A phenylalanine on one of the target's strands stood out at this site, lying against both a loop and a helix of the starting 75-residue minibinder. The target was an Erysipelotrichales protein annotated as containing a damage-control phosphatase ARMT1-like metal-binding domain. All structures, and all judgments of whether binding rose, fell or held, were computed rather than measured.

Target sequence: MSINASYHRRQIAAVLYLCDNCGEIVLDKLLILQLQKHFPHLQITVMVRGGEVLNDATMRDVRQIHLDEVCPCTSSQVPLAGCDLRHIGEDARALLASSDMIIAKGQANFESLYGCGLPIYYLLLCKCDYFCEQFRMHHLKGIFAYEKTLEISSAK

Starting binder: MIPLIIMVKEFEPEELDNYDLSEEEKGMFKIINDIGKAMEKFAKENPGKYPDRNKAIKDAQEMAEKYLKKLEKEQ

Predicted starting complex, target first:
């Protein structure tokens, strides 16, 4: 019988990358290119907002920086910050549900997805005093957190 | 409504060995963490109080070029 570690560490193939802000998406492109270079088997798809909201990235930004020439790009299908599974389009929701790994950028994606149980890795910065106090982090300190290992405790 | 308290772990490269991760996952997370540091630097130099879309894109492009030059020097 060949029961081995491979069933515990399923090979990552489909990666969904949820962008946040328009300027930052240029660095998202850099990250995607480095991941493709070192892990050419990854199938990375980018998701941006479905319409203009704050300074969040949209398909306009994707085309401006030529990210659509690097990998498939799509949208949440709604002009809302974050990626709330109850409010995004059906195609966007299905893509999140079928991905092996999700990289979620920024506070809005974190706040809207936290607790959903999907294989999400959050990459965000502590930008406001409230958020920094909740994470006990210095302002603008980077956070890399995994949804399935997040510990939730009730405030008392 | 009960306030949500979230305990989030910050990953340092050497802390990756504390998790049951495949070699592929370790490699991916090291790249993610390294570029995440560039994103921290970008956020410091382009705080949200200066929300000019074209300027933000231009500044981020300059940061990406600096990062790539840094990678070449570390080879």
């Amino acid at each position: 019988m060949s029961i081995n570690a491979s069933y515990h560490r399923r090979q990552i193939a489909a990666v969904l990358y949820l962008c946040d802000n328009c300027g930052e998406i240029v660095l998202d492109k850099l990250l995607i290119l480095q991941l493709q270079k070192h892990f050419p088997h990854l199938q990375i798809t980018v998701m941006v907002r479905g319409g203009e909201v704050l300074n969040d990235a949209t398909m306009r930004d994707v085309r401006q920086i030529h990210l659509d020439e690097v990998c498939p790009c799509t949208s949440s299908q709604v002009p809302l910050a974050g990626c709330d599974l109850r409010h995004i389009g059906e195609d966007a929701r299905a893509l999140l549900a079928s991905s092996d790994m999700i990289i979620a950028k920024g506070q809005a994606n974190f706040e809207s997805l936290y607790g959903c149980g999907l294989p999400i890795y959050y990459l965000l910065l502590c930008k406001c005093d409230y958020f920094c106090e909740q994470f006990r982090m210095h302002h603008l300190k980077g956070i890399f957190a995994y949804e399935k290992t997040l510990e939730i405790s009730s405030a008392k | 409504m009960i306030p949500l308290i979230i305990m989030v772990k910050e990953f340092e490269p050497e802390e990756l060995d504390n998790y049951d991760l495949s070699e592929e996952e370790k490699g991916m997370f090291k790249i993610i963490n390294d570029i995440g540091k560039a994103m921290e630097k970008f956020a410091k130099e382009n705080p949200g109080k200066y929300p000019d879309r074209n300027k933000a894109i231009k500044d981020a492009q300059e940061m990406a070029e600096k990062y790539l030059k840094k990678l070449e020097k570390e080879q």

That phenylalanine was the target's F144. The binder's second helix ran between it and the target helix bearing L27, L31 and L35, while the third helix reached the target's V26 and D61. Each trial was made on the current lead, initially the starting binder, and compared with it.

In trial 1, I'd call F42K + K44H + I57L + L71A a heavy loser for predicted binding. The binder's F42 had covered the target's G23, E24 and L27, while K44 met target L140 and I57 met target V26. The variant could not be placed reliably, so there were no new contacts to read. Trading an interface ring for a charged lysine may have hurt, but no mutation could be singled out.

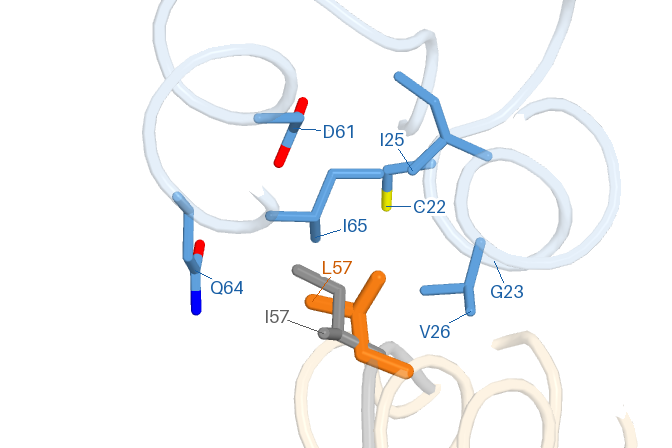
I57L near target V26, D61 and Q64, with the old side chain in gray, the new one in orange and target residues in blue. Throughout, dashed lines are the polar contacts of just the one model drawn; the description keeps to bonds found in a majority of the models.

In trial 2, swapping in M7H + P47G left a stronger predicted binder, and both were carried forward. On the binder's strand, M7 had only grazed the target's L150 and E151, whereas H7 rested against target M137. Position 47, in a loop, made no lasting contact either way. Binder L4 also gained backbone hydrogen bonds to the target's Y146 and T149, suggesting a better-seated strand, though I could not say which mutation caused it.

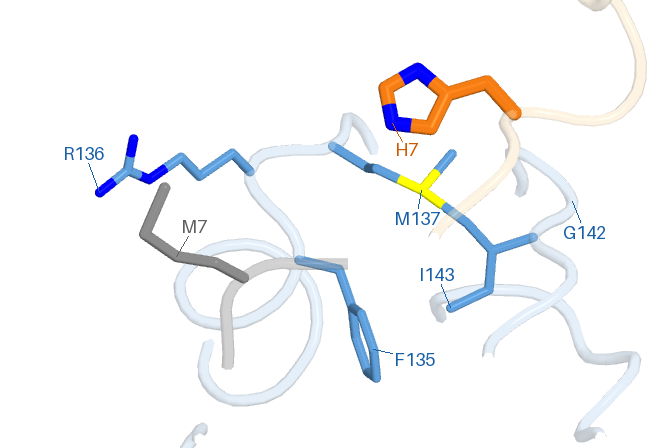
M7H near target F135, M137 and I143, with the old binder laid onto the new pose.

In trial 3, M39Y + A60M yielded a binder predicted to grip far less firmly. In the second helix, Y39 hydrogen-bonded to the target's Y17 and D28 but gave up methionine's contact with target L31. In the third, M60 spread from target V26 onto G23 and L27, while binder F42 and M63 lost contacts on that same stretch. Two larger side chains may have crowded it, despite the new hydrogen bonds.

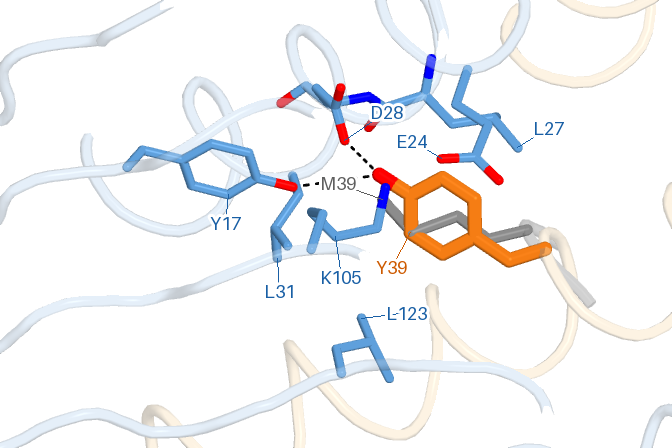
M39Y among target Y17, L27, D28 and K105.

In trial 4, the H7L + I31S + R53L + N54H variant was predicted to bind far worse. The mutations replaced the binder's partners for target M137, the L35/H38/F39 patch, D61 and Q64, respectively. No trustworthy pose emerged, and the blame could not be divided.

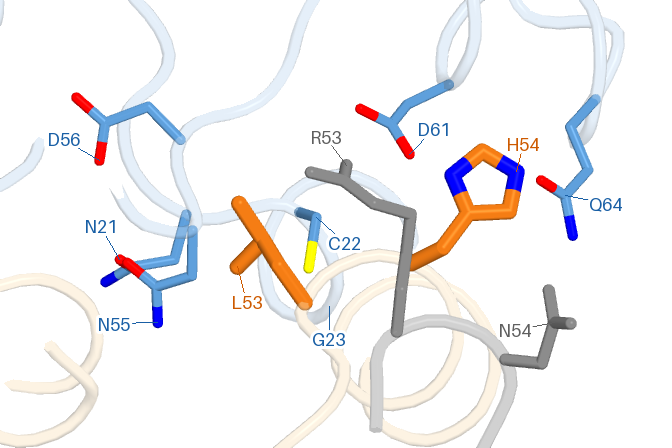
R53L and N54H near target C22, D61 and Q64, with the variant laid onto the earlier design's pose.

In trial 5, with I6L + L21F, the binder was expected to bind about equally well, so the current lead stayed. Loop residue 21 went from brushing the target's R9 to lying against its Y146. However, L6 lost isoleucine's backbone pairing with target F144, and binder L4 lost its pairing with Y146. Gain and loss may have cancelled.

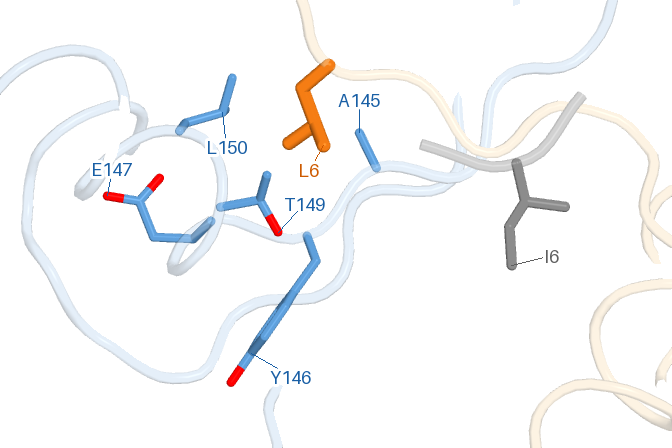
I6L near target A145, Y146 and L150, with the old binder laid onto the new pose.

In trial 6, I'd call I6L + I57F neutral for predicted binding. This time L6 kept its pairing with target F144, so leucine itself did not preclude it. F57 extended from the target's V26 onto C22, I25, D61, Q64 and I65, but binder F42 and Q61 lost contacts nearby. The bigger ring seemed to redistribute contact without improving the fit.

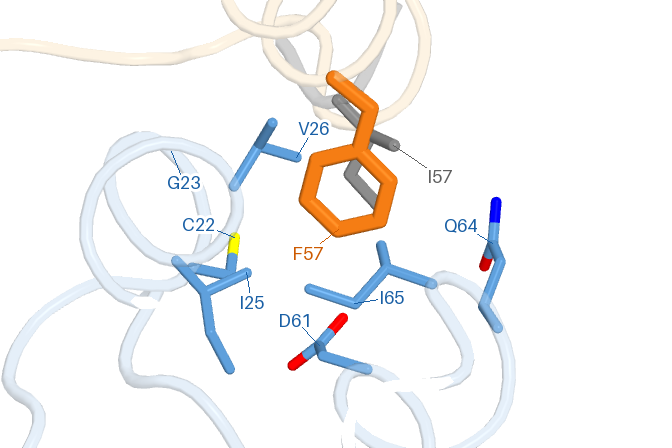
I57F among target I25, V26, Q64 and I65.

In trial 7, swapping in R53L alone left a much weaker predicted binder. The arginine, on the third helix, had formed a salt bridge with the target's D61 and lain against its C22 and R60. Leucine kept only C22, and distant contacts with target L125, L140 and I143 went too. I inferred that the salt bridge was worth more than any repulsion from R60. This mutation could also have accounted for trial 4.

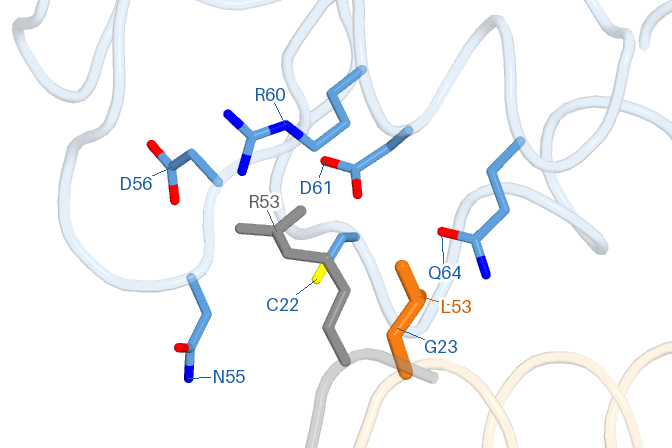
R53L beside target C22, R60 and D61.

In trial 8, L4W + I31W yielded a binder predicted to grip about as firmly as the current lead. W4 left the target's F144, Y146 and T149 for Y114, giving up the backbone hydrogen bonds. W31 kept target H38 and exchanged L35 and F39 for Q34. The contacts did not explain why so much rearrangement cost so little.

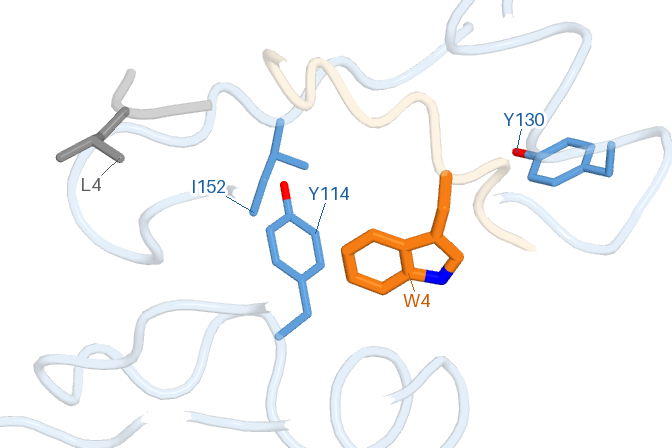
L4W near target Y114, Y130 and I152, with the old binder laid onto the new pose.

In trial 9, the L4F variant was predicted to bind better and became the current lead. Phenylalanine kept leucine's contacts with the target's F144 and Y146, and its backbone hydrogen bonds, while adding target Y121 and A145. The ring apparently filled this aromatic patch more fully without disturbing the strand pairing, which the tryptophan variant had lost.

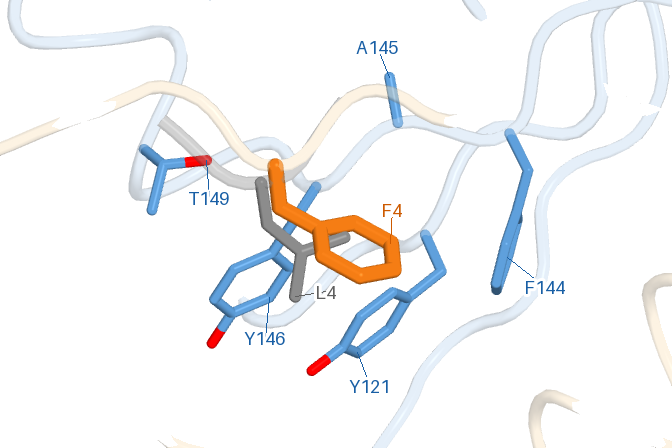
L4F among target Y121, F144, A145 and Y146.

In trial 10, with M39F + I57F, binding was predicted to stay about the same, and neither was kept. F39 exchanged the target's L31 and L125 for E24 and L123, retaining L27, D28 and K105. F57 again spread toward target Q64 and I65, and binder F42 again lost target G23 and E24.

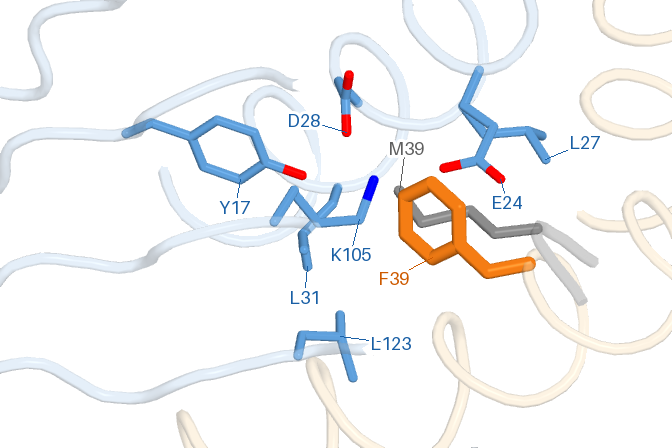
M39F among target E24, L27, K105 and L123.

In trial 11, I'd call K9E + G36A neutral in the predictions. Loop residue 9 had made no lasting contact, and as a glutamate it only skimmed the target's K141, perhaps too loosely to profit from the opposite charge. In the second helix, G36 had grazed target L125, and alanine's methyl reached target L123 without evident benefit.

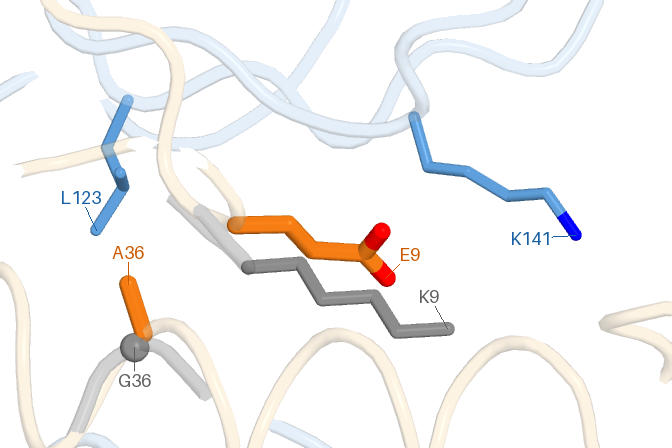
G36A and K9E with target L123 and K141.

In trial 12, swapping in M39F alone left a weaker predicted binder. The ring made the same exchange as in trial 10. Binder E10 lost its salt bridge to the target's K141, and binder K44 came close to that like charge. In this setting, flexible methionine seemed the better fit.

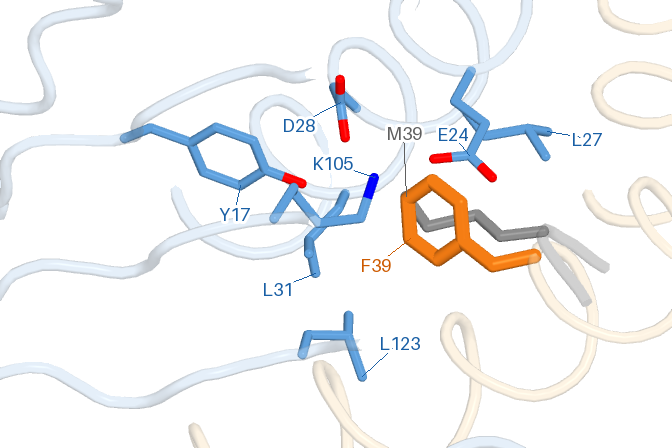
M39F with target L27, D28, L31 and L123.

In trial 13, N33Q + R53M + I57H + A60S yielded a binder predicted to grip far less firmly. Q33 lost a faint touch on the target's F144, H57 moved from target V26 to Q64 and I65, and S60 stayed on V26. M53 could form neither the salt bridge to target D61 nor arginine's hydrogen bond to Q64. That loss was my main suspect, given trial 7, though it was not isolated here.

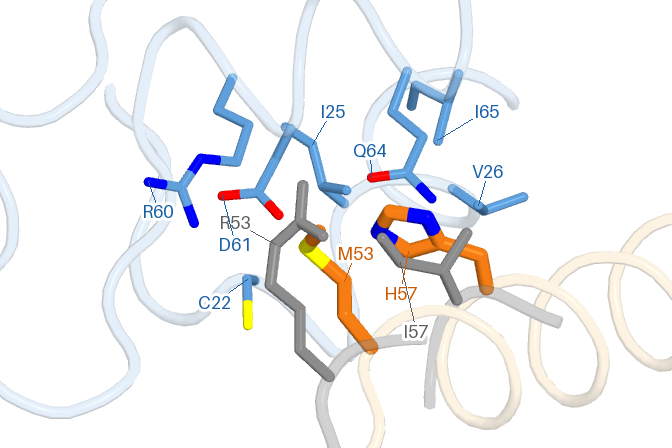
I57H and R53M near target V26, D61 and Q64.

In trial 14, the I2K + N33I + M39F + F42L variant was predicted to bind better, and all four were carried forward. Position 2 still only brushed the target's T149, but I33 gave target F144 a hydrophobic partner where asparagine had scarcely reached it. F39 sat as before, L42 kept target E24 and L27 while releasing G23, and binder A38 gained L27. Since M39F alone had hurt, context mattered. Perhaps the smaller L42, one helical turn away, made room for the ring, or I33 paid for it.

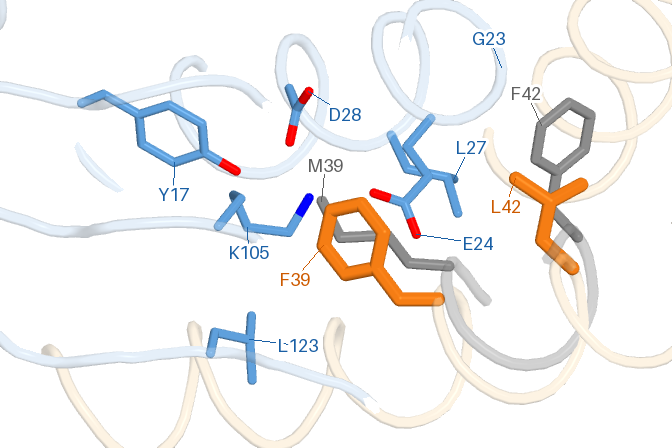
M39F and F42L over target E24, L27 and D28.

In trial 15, with E24W, the binder was expected to bind about equally well, and the current lead stood. Early in the second helix, tryptophan added the target's I12, H41 and L42 to glutamate's contact with target F39. Binder M28 and F29 meanwhile lost target L35 and M101, so the gain at the rim may have been offset in the core.

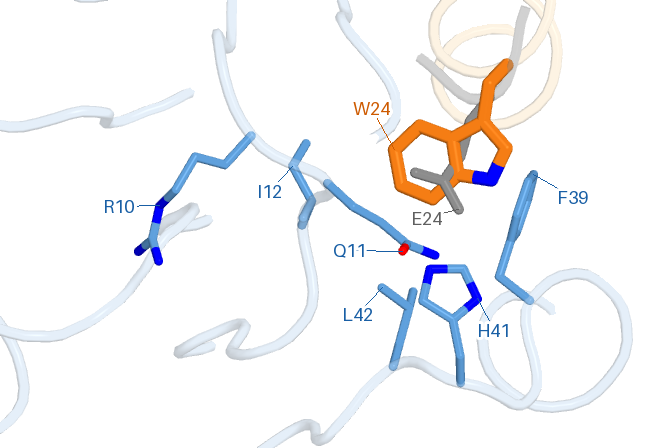
E24W near target I12, F39, H41 and L42.

In trial 16, I'd call E40D + A43V + A60K + M63L a heavy loser for predicted binding. The shorter D40 kept its hydrogen bond to the backbone of target G142 but lost L125 and K141, although V43 picked up L125. Alanine 60 had nestled against the target's V26 and L27, whereas lysine only skimmed G23 and V26. Position 63 stayed marginal. A long, charged side chain probably suited that hydrophobic spot poorly, but the shares of blame were unknown.

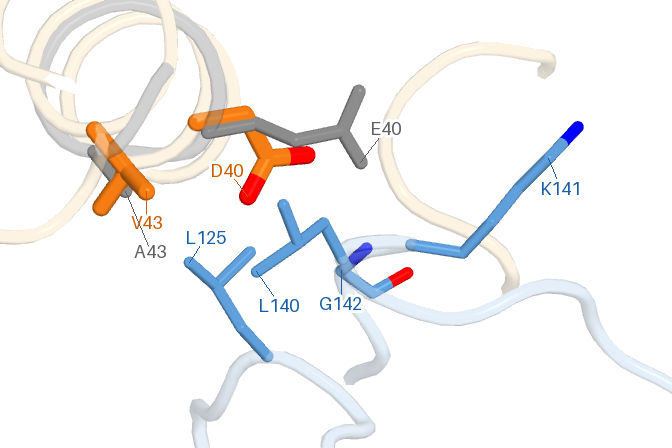
E40D and A43V near target L125, K141 and G142.

In trial 17, swapping in A56E left a much weaker predicted binder. The alanine, on the third helix, had sat against the target's G23. Glutamate hydrogen-bonded to target N55 instead, while binder K49 lost its backbone hydrogen bond to N55 and binder L42 lost target E24. I inferred that the close approach to glycine left little room for a large, charged residue.

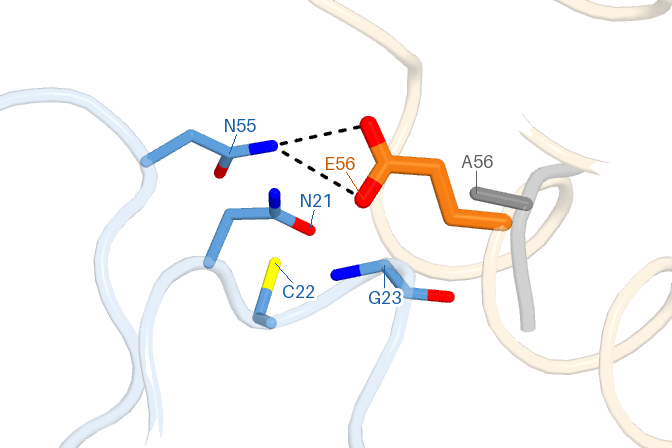
A56E beside target G23 and N55.

The best design was that of trial 14, carrying I2K + L4F + M7H + N33I + M39F + F42L + P47G. Its interface was modelled confidently, and it was predicted to bind far better than the start.

Final binder: MKPFIIHVKEFEPEELDNYDLSEEEKGMFKIIIDIGKAFEKLAKENGGKYPDRNKAIKDAQEMAEKYLKKLEKEQ

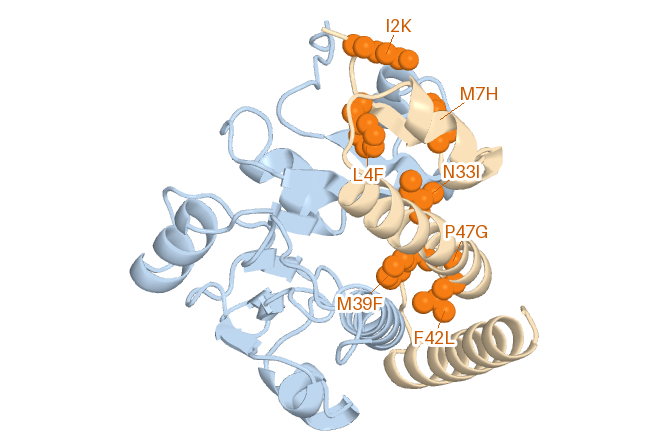
The whole final complex, with the target in pale blue, the binder in pale orange and side chains that differ from the start as orange spheres.

The predictions favored a binder strand paired with the target's G142, F144 and Y146, with phenylalanine at binder position 4 filling the patch beside target Y121. They favored a hydrophobic second helix, with binder F29, I32 and I33 around target F144, and M28, I31 and I35 along the target's L30 to L35 stretch. Phenylalanine at binder position 39 belonged to an improvement only alongside L42, I33 and K2. On the third helix, they favored arginine at 53 for target D61, and small residues at 56 and 60 against target G23, V26 and L27. They argued against removing that arginine, against glutamate at 56 and, less conclusively, against long side chains at 60. Extra bulk at binder positions 21, 24, 31 and 57 found new contacts but brought no predicted gain in the variants tried.